A tyrosine on a loop beside a run of β-strands is the landmark of this site. It belongs to the target, a DUF1934 family protein from Gemella (possibly a single domain of it), and the binder was a three-helix minibinder of 69 residues.

Target sequence: MNIKIITYVDNKKLLSEKYDGIYIECDKKYILEYTDKNKKKYKIVIDKNKDNVSIIKEGNSMDISGAKSLSVYGTDYGVINLETKLLNVEKLERNNFVRFEIIYKLYFSKFDSQENKLQILININS

Starting binder: DNSDALRQMGDVWSFAYPGVPVFSDDPLVKKALRAFIRFLERQLKENKFTEENKRAIESVIAELKGRVQ

The predicted pose of the binder on its target:
């Protein structure tokens, strides 16, 4: 399947990339799997109740939920903590494609945050 | 050399900014990189690190600051 991901920060478009990958609708989740240009595998899991999104790369994950949540990354140089809050999840389905829009806050401190938006466009009939 | 530390901080960046390269001439990416630098500086302040690991992360921060100019 052809997958297009558009990344915005504070309403400004940073990147638009196309990938080949898999889109799967399960009982309670939508699952997207793709490989980036560096052959790193990504998995994006979207709960159908729209209360959680997980971004998974190489065994680490960022879990984004409606309550402010903490993702903990163990590195060889110590622990890095990344804090997020899910603001909105929208799905639009058409005959030939599915579009997700995921809006979340990324916190660098109590008063220093940014709003990220991922728009994901999946061509189903490719 | 701090190349492995840079790689591992780059992995953290890839969660904050999926698909966005760390080193770019795009002014919007540079703005995001400045925000990520502030994030790393606050992680050093808020979390416990050995002196060796602190120096490695500080070296990464210095390199990122040089590239964001």
């Amino acid at each position: 399947m052809n997958i297009k991901i558009i990344t915005y920060v504070d309403n400004k478009k940073l990147l638009s990339e196309k990938y080949d990958g898999i889109y799967i609708e399960c009982d309670k989740k939508y699952i997207l799997e793709y490989t980036d240009k560096n052959k790193k595998k990504y998995k994006i899991v979207i709960d159908k109740n729209k209360d959680n999104v997980s971004i998974i790369k190489e065994g680490n994950s960022m879990d984004i939920s409606g309550a402010k949540s903490l993702s903990v990354y163990g590195t060889d140089y110590g622990v890095i903590n990344l804090e997020t809050k899910l603001l909105n999840v929208e799905k639009l389905e058409r005959n030939n494609f599915v579009r997700f829009e995921i809006i979340y806050k990324l916190y660098f401190s109590k008063f220093d945050s940014q709003e990220n938006k991922l728009q994901i466009l999946i061509n189903i009939n490719s | 050399d701090n190349s492995d530390a840079l790689r591992q901080m780059g992995d953290v960046w890839s969660f904050a900014y999926p698909g966005v390269p760390v080193f770019s001439d795009d002014p919007l990416v540079k703005k995001a990189l400045r925000a990520f630098i502030r994030f790393l500086e606050r992680q050093l302040k808020e979390n416990k690190f050995t002196e060796e690991n602190k120096r490695a992360i500080e070296s990464v921060i210095a390199e990122l600051k040089g590239r964001v100019q």

All structures and effects of sequence changes described here were computed, not measured.

At the start, binder helices 1 and 3 flanked that tyrosine, the target's Y77. Helix 1 continued across the strands, and helix 2 lay against target I80, N81 and F108. Each step made one or two swaps in the binder on top of the running best.

## Step 1: F15→W

Applied to this binder, F15→W was predicted to benefit binding. In helix 1, F15 had rested among target I55, I56, K57, N60, S61, M62 and Y73. Tryptophan gave up I55 and I56, reached S71, V72 and L82, and hydrogen-bonded to the backbone of target N60. The larger ring and its NH probably suited this broad, partly polar patch, although binder M9 and F49 lost touch with target I80. W15 was carried forward.

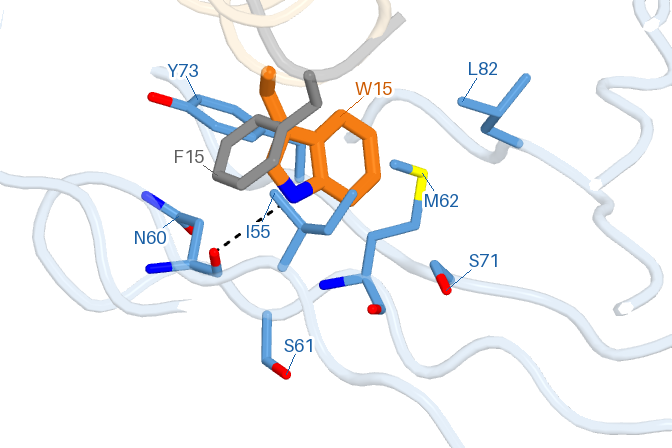
F15→W near target N60, M62, Y73 and L82, with the old side chain gray, the new one orange and target residues blue. Only one of the repeated predictions is pictured each time, with dashes for its possible hydrogen bonds; the text follows the consensus of the predictions, so the two can differ.

## Step 2: L28→M/F39→Y

Honestly, L28→M/F39→Y looked like a setback in the prediction. Both positions lie in helix 2. M28 added target L14 to the existing K12 contact. Y39 kept target I80, L82 and F108 but traded packing against N81 for a backbone hydrogen bond. A hydroxyl may be costly in such greasy surroundings, though neither swap was tested alone. Both were dropped.

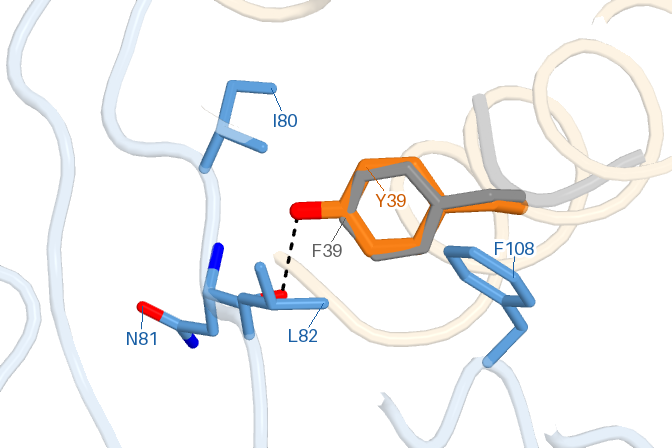
F39→Y beside target I80, N81, L82 and F108.

## Step 3: R7→I/Q43→K

Within the binder, R7→I/Q43→K did not alter predicted affinity. I7, in helix 1, removed a positive charge near target K40 and made no lasting contact. K43, in helix 2, hydrogen-bonded to target N81 as glutamine had, but left I80. Small gains and losses may have cancelled, and the running best stood.

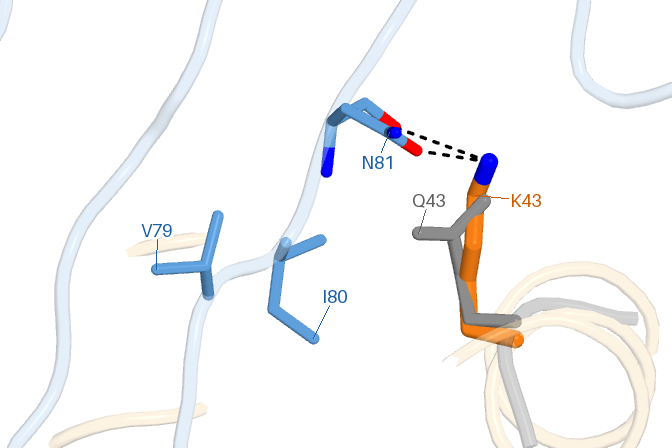
Q43→K beside target V79, I80 and N81.

## Step 4: N47→G

N47→G was worth a look because it did not move predicted binding. This loop asparagine only grazed target V79 and N81 in the running best, and glycine made no stable contact. The side chain apparently contributed little, but N47 stayed.

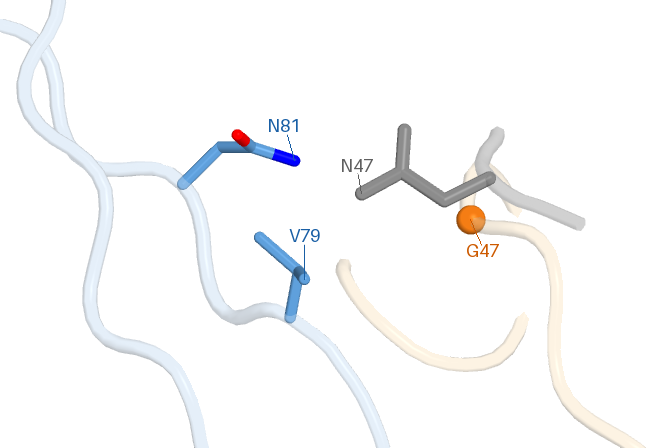
N47→G near target V79 and N81.

## Step 5: D4→H

Judged against the running best, the D4→H variant's modelled hold was neither firmer nor looser. Early in helix 1, D4 had hydrogen-bonded to target Y77 while sitting near the like charge of D76. Histidine bonded to D76 and leaned on Y77 instead. This seemed an even exchange and was not kept.

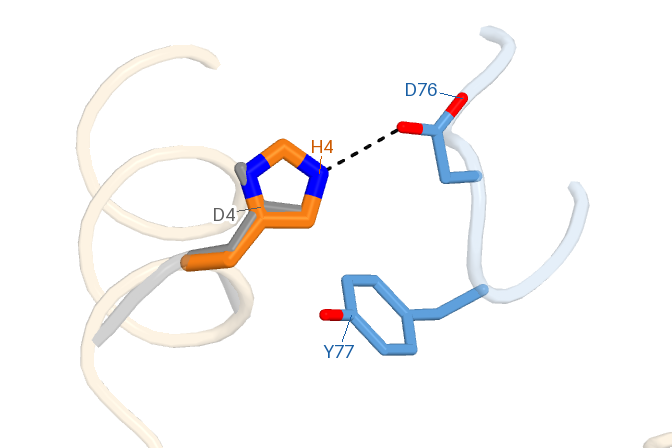
D4→H beside target D76 and Y77.

## Step 6: G19→H

Once G19→H was made, the predicted interaction remained much as in the running best. The glycine, in the loop after helix 1, had only brushed target L15, E17 and Y19. Histidine settled against target I5, Y19, Y34 and Y42, hydrogen-bonding to Y19 and Y34. These contacts did not explain the flat result, and G19 stayed.

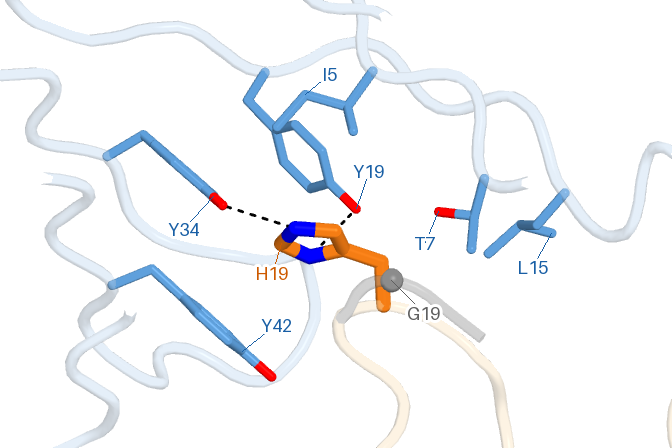
G19→H among target I5, Y19, Y34 and Y42.

## Step 7: G19→D/V20→I

Applied to this binder, G19→D/V20→I was predicted to be detrimental to binding. D19 hydrogen-bonded to target Y19, and I20 added target L15 to valine's T7 and L14. However, binder P18 lost its backbone hydrogen bond to target T7, suggesting that the loop had shifted. Either swap could have been responsible, and neither was kept.

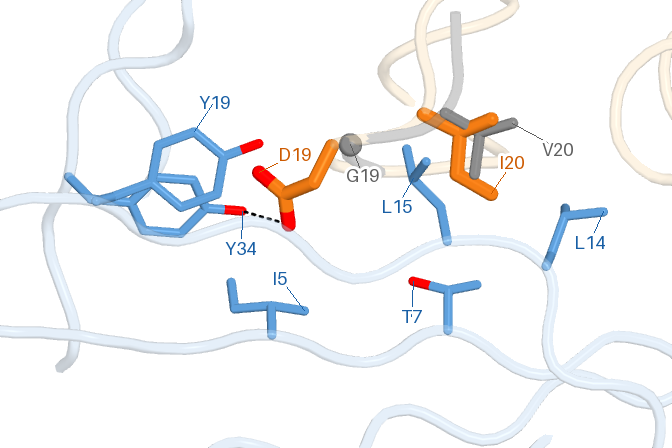
G19→D/V20→I near target T7, L14, L15 and Y19.

## Step 8: Y17→F

The Y17→F mutant looked like a wash in the prediction. At the end of helix 1, phenylalanine kept the ring's contacts with target V9, L106 and F108 but lost Q114 and its hydrogen bond. The hydroxyl therefore seemed dispensable. Y17 remained.

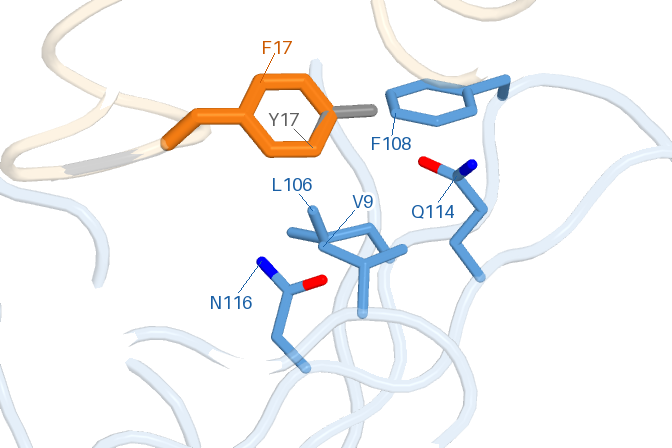
Y17→F among target V9, L106, F108 and Q114.

## Step 9: A5→D/N47→Q

Within the binder, A5→D/N47→Q sharply decreased predicted affinity. In helix 1, D5 kept alanine's contacts with target Y77 and added a hydrogen bond, while Q47 bonded to target N81. Binder D4 lost its bond to Y77, and binder M9 slid from target T75 to Y77. Another acid near target D76 may have unsettled this region, but the pairing left the cause open. Both were discarded.

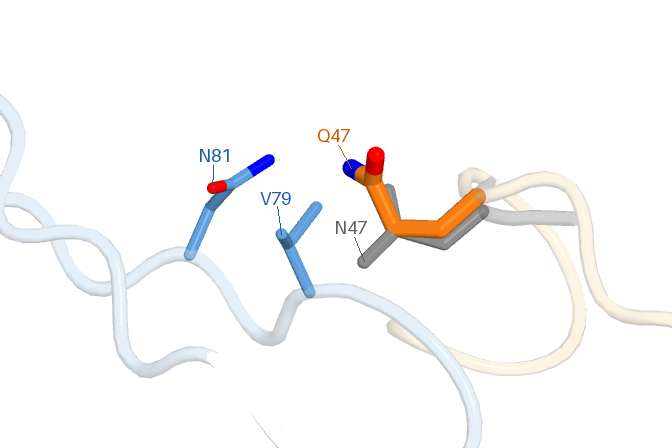
N47→Q near target V79 and N81.

## Step 10: A16→M/P18→R

A16→M/P18→R was worth a look because it greatly improved predicted binding. In helix 1, A16 had offered just a backbone hydrogen bond to target N116, whereas methionine reached M62, L82 and F108. In the following loop, proline had touched target I55 and bonded to T7 through its backbone. Arginine also bonded to T7 and stretched along target Y42 and L118.

The long side chains plausibly filled space that the short ones had left open, outweighing lost contacts at binder Y17, V20 and P21. Their separate shares were unknown, and both were carried forward.

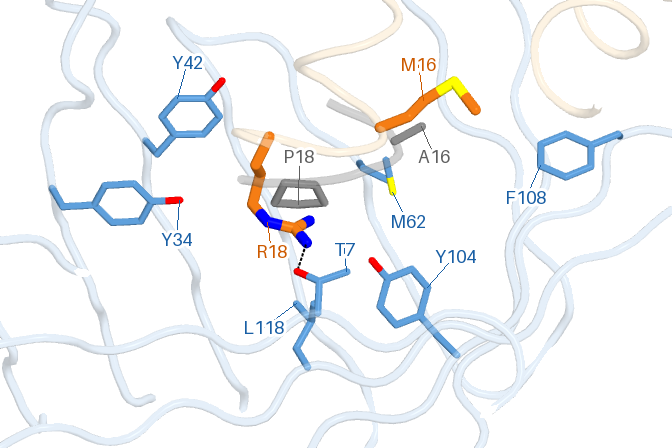
A16→M/P18→R among target T7, Y42, M62, F108 and L118.

## Step 11: Q8→R/D11→E

Judged against the running best, the Q8→R/D11→E variant's modelled hold was far looser. In helix 1, R8 replaced glutamine's hydrogen bonds to the side chain and backbone of target D76 with a salt bridge. E11 lost aspartate's salt bridge and backbone bond to target K57, and binder W15 lost its bond to target N60. Side-chain length may have mattered more than complementary charge. Both swaps were dropped.

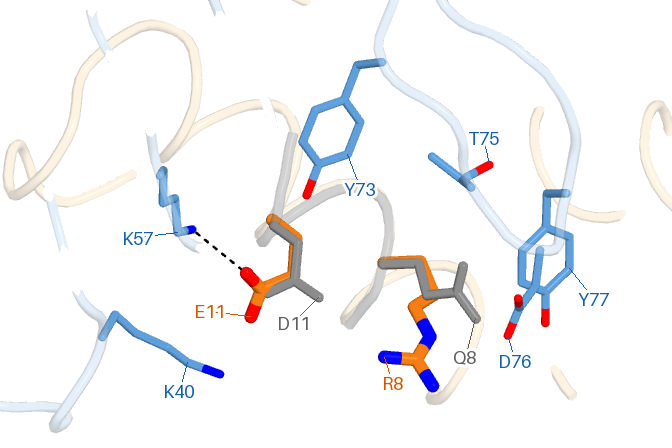
Q8→R/D11→E near target K57, Y73, D76 and Y77.

## Step 12: V12→S/A56→G

Once V12→S/A56→G was made, the predicted interaction was severely undermined, and the binder could not be placed reliably. V12 in helix 1 had rested against target Y73 and I80, and A56 in helix 3 against Y77. Both swaps removed nonpolar surface, and glycine tends to destabilize helices, but there were no trustworthy new contacts to examine. Neither was kept.

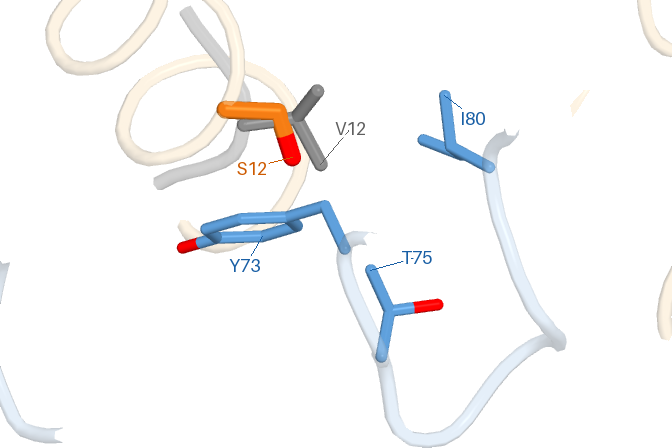
V12→S near target Y73, T75 and I80.

## Step 13: D26→N

Applied to this binder, D26→N was predicted to be neutral. Either residue at this loop position only skimmed target L14, so the charge probably had little to do at the interface. D26 stayed.

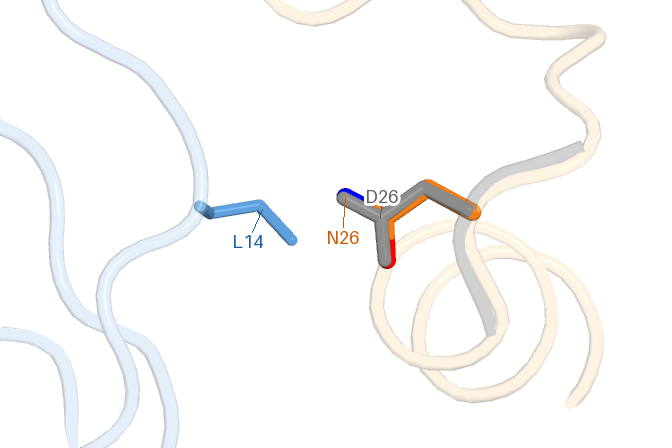
D26→N near target L14.

## Step 14: A5→V/W15→Y

Honestly, A5→V/W15→Y looked like a large predicted setback. V5 still touched target Y77 but lost the backbone hydrogen bond. Y15 kept target K57, N60 and Y73 while giving up S61, M62, S71, V72 and L82. Poorer filling of that patch and a branched residue beside Y77 could each have contributed. Both were discarded.

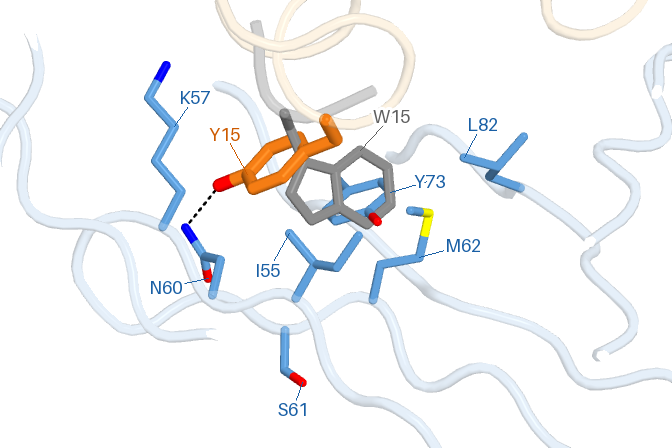
W15→Y among target K57, N60, M62, Y73 and L82.

## Step 15: L28→A/A32→V

Within the binder, L28→A/A32→V increased predicted affinity. In helix 2, A28 still touched target K12. A32 had hardly reached target Q114, but valine met V9 and L14. Binder Y17 and V20 also regained target V9 and T7, respectively, though binder G19 lost a backbone bond to target E17. Moving bulk one turn along the helix may have seated it better against these nonpolar strand residues. The swaps were carried forward together.

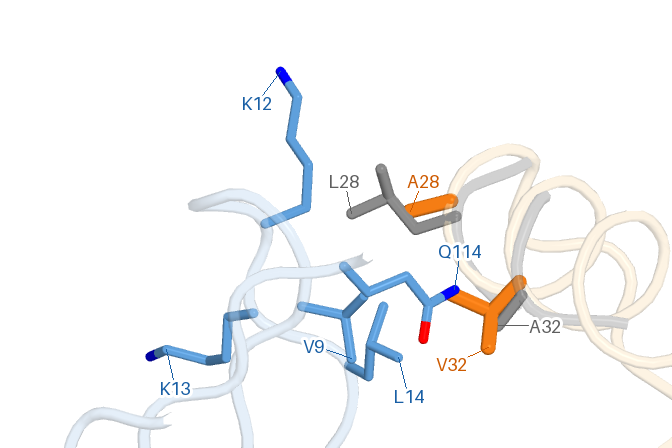
L28→A/A32→V near target V9, K12, L14 and Q114.

## Step 16: Q8→L/Y17→L

Q8→L/Y17→L was worth a look because it badly impaired predicted binding. L8 lay against target T75 and Y77 but could not make glutamine's hydrogen bonds to D76. L17 lost target V9 and was left only weakly in touch with L106, Q114 and N116. Either the missing amide or the missing ring could have accounted for the drop. Neither swap was kept.

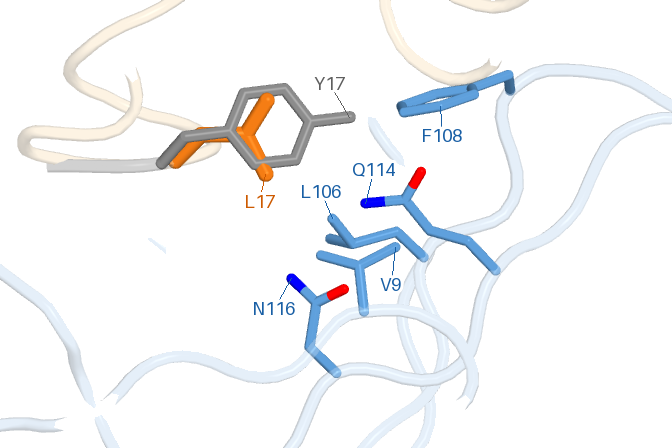
Y17→L near target V9, L106, Q114 and N116.

## Step 17: Y17→R

Judged against the running best, the Y17→R variant's modelled hold was much looser. Arginine kept target V9, exchanged L106 for F108, and hydrogen-bonded to Q114 and N116. Binder V20 and V29 lost target L15 and L14, respectively. Since phenylalanine had been tolerated, this largely nonpolar spot probably preferred an aromatic ring to a charged hydrogen-bond donor. Y17 stayed.

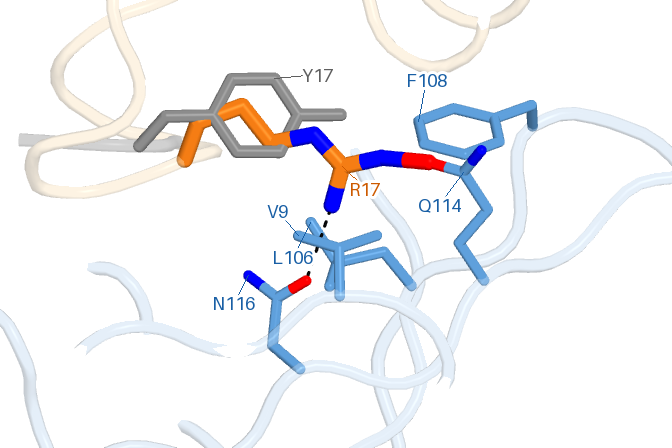
Y17→R among target V9, L106, F108, Q114 and N116.

## Step 18: W15→Y/R38→L

Once W15→Y/R38→L was made, the predicted interaction was weakened. Y15 bonded to the backbone of target S61 instead of N60 and lost K57, S71 and V72. In helix 2, L38 gave up arginine's salt bridge to target D112 and found no replacement. Tyrosine again covered less than tryptophan, but its effect could not be separated from its partner's. Both were dropped.

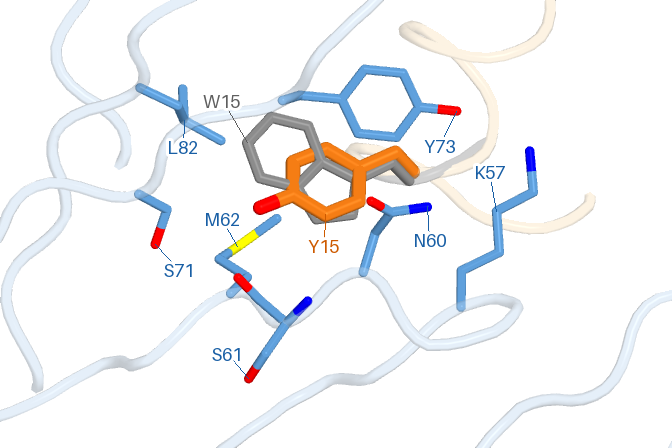
W15→Y among target K57, N60, S61, M62, S71 and Y73.

## Step 19: S14→E/G19→A

Applied to this binder, S14→E/G19→A was predicted to harm binding. In helix 1, serine had hydrogen-bonded to target K57 and, through its backbone, to Y42. Glutamate bonded to Y42 and formed a salt bridge with K57, but approached the like charge of target D36. A19 touched target T7 and L15, while binder R18 and V20 both lost T7. Repulsion or a displaced loop may have outweighed the gains, and neither swap was kept.

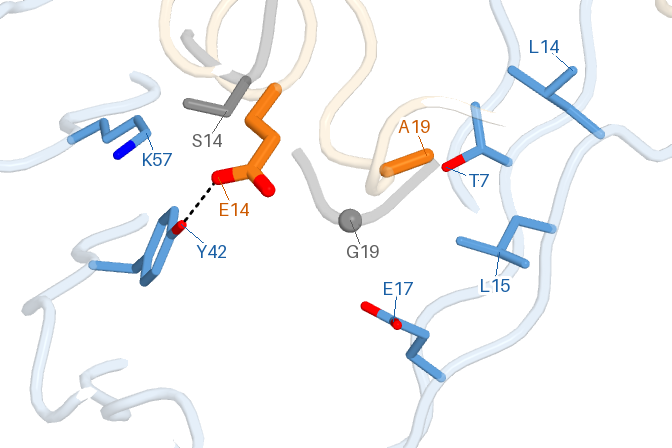
S14→E/G19→A near target T7, L15, Y42 and K57.

## What the target wants

The best design came from step 15 and carried F15→W/A16→M/P18→R/L28→A/A32→V. It was predicted to bind far better than the start, with a confidently modelled interface.

Final binder: DNSDALRQMGDVWSWMYRGVPVFSDDPAVKKVLRAFIRFLERQLKENKFTEENKRAIESVIAELKGRVQ

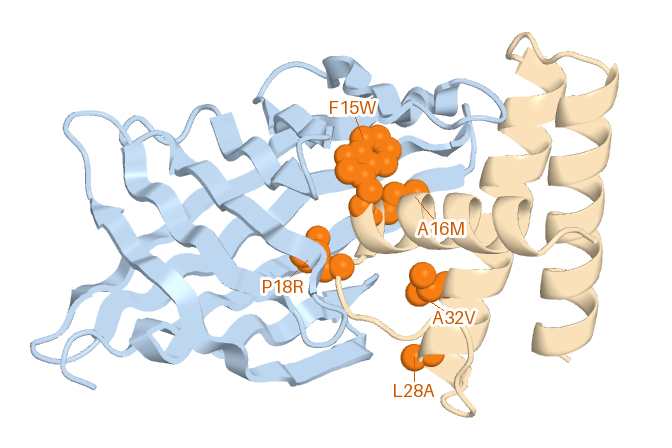
The final complex, with the target pale blue, the binder pale orange and side chains that differ from the start as orange spheres.

The predictions favored an interface centered on the end of binder helix 1. They preferred tryptophan at 15, spanning target N60, M62, Y73 and L82, and an aromatic ring at 17, against target V9 and L106. As a pair, they favored methionine at 16, toward target L82 and F108, and arginine at 18, along target T7, Y42 and L118. In helix 2, they favored a small residue at 28 together with valine at 32, facing target V9 and L14.

Evidence for the other anchors came only from paired swaps. It supported keeping small A5 and A56 beside target Y77, the Q8 amide at target D76, short polar D11 and S14 at target K57, nonpolar V12 and F39 against target I80, and R38 opposite target D112.

The predictions argued most directly against arginine at binder position 17 and, less certainly, against shrinking 15 or stripping nonpolar surface from 12 and 56. Single swaps at 4, 19, 26 and 47 made little difference. Extra hydrogen bonds or salt bridges often brought no predicted gain, especially when established contacts were lost with them.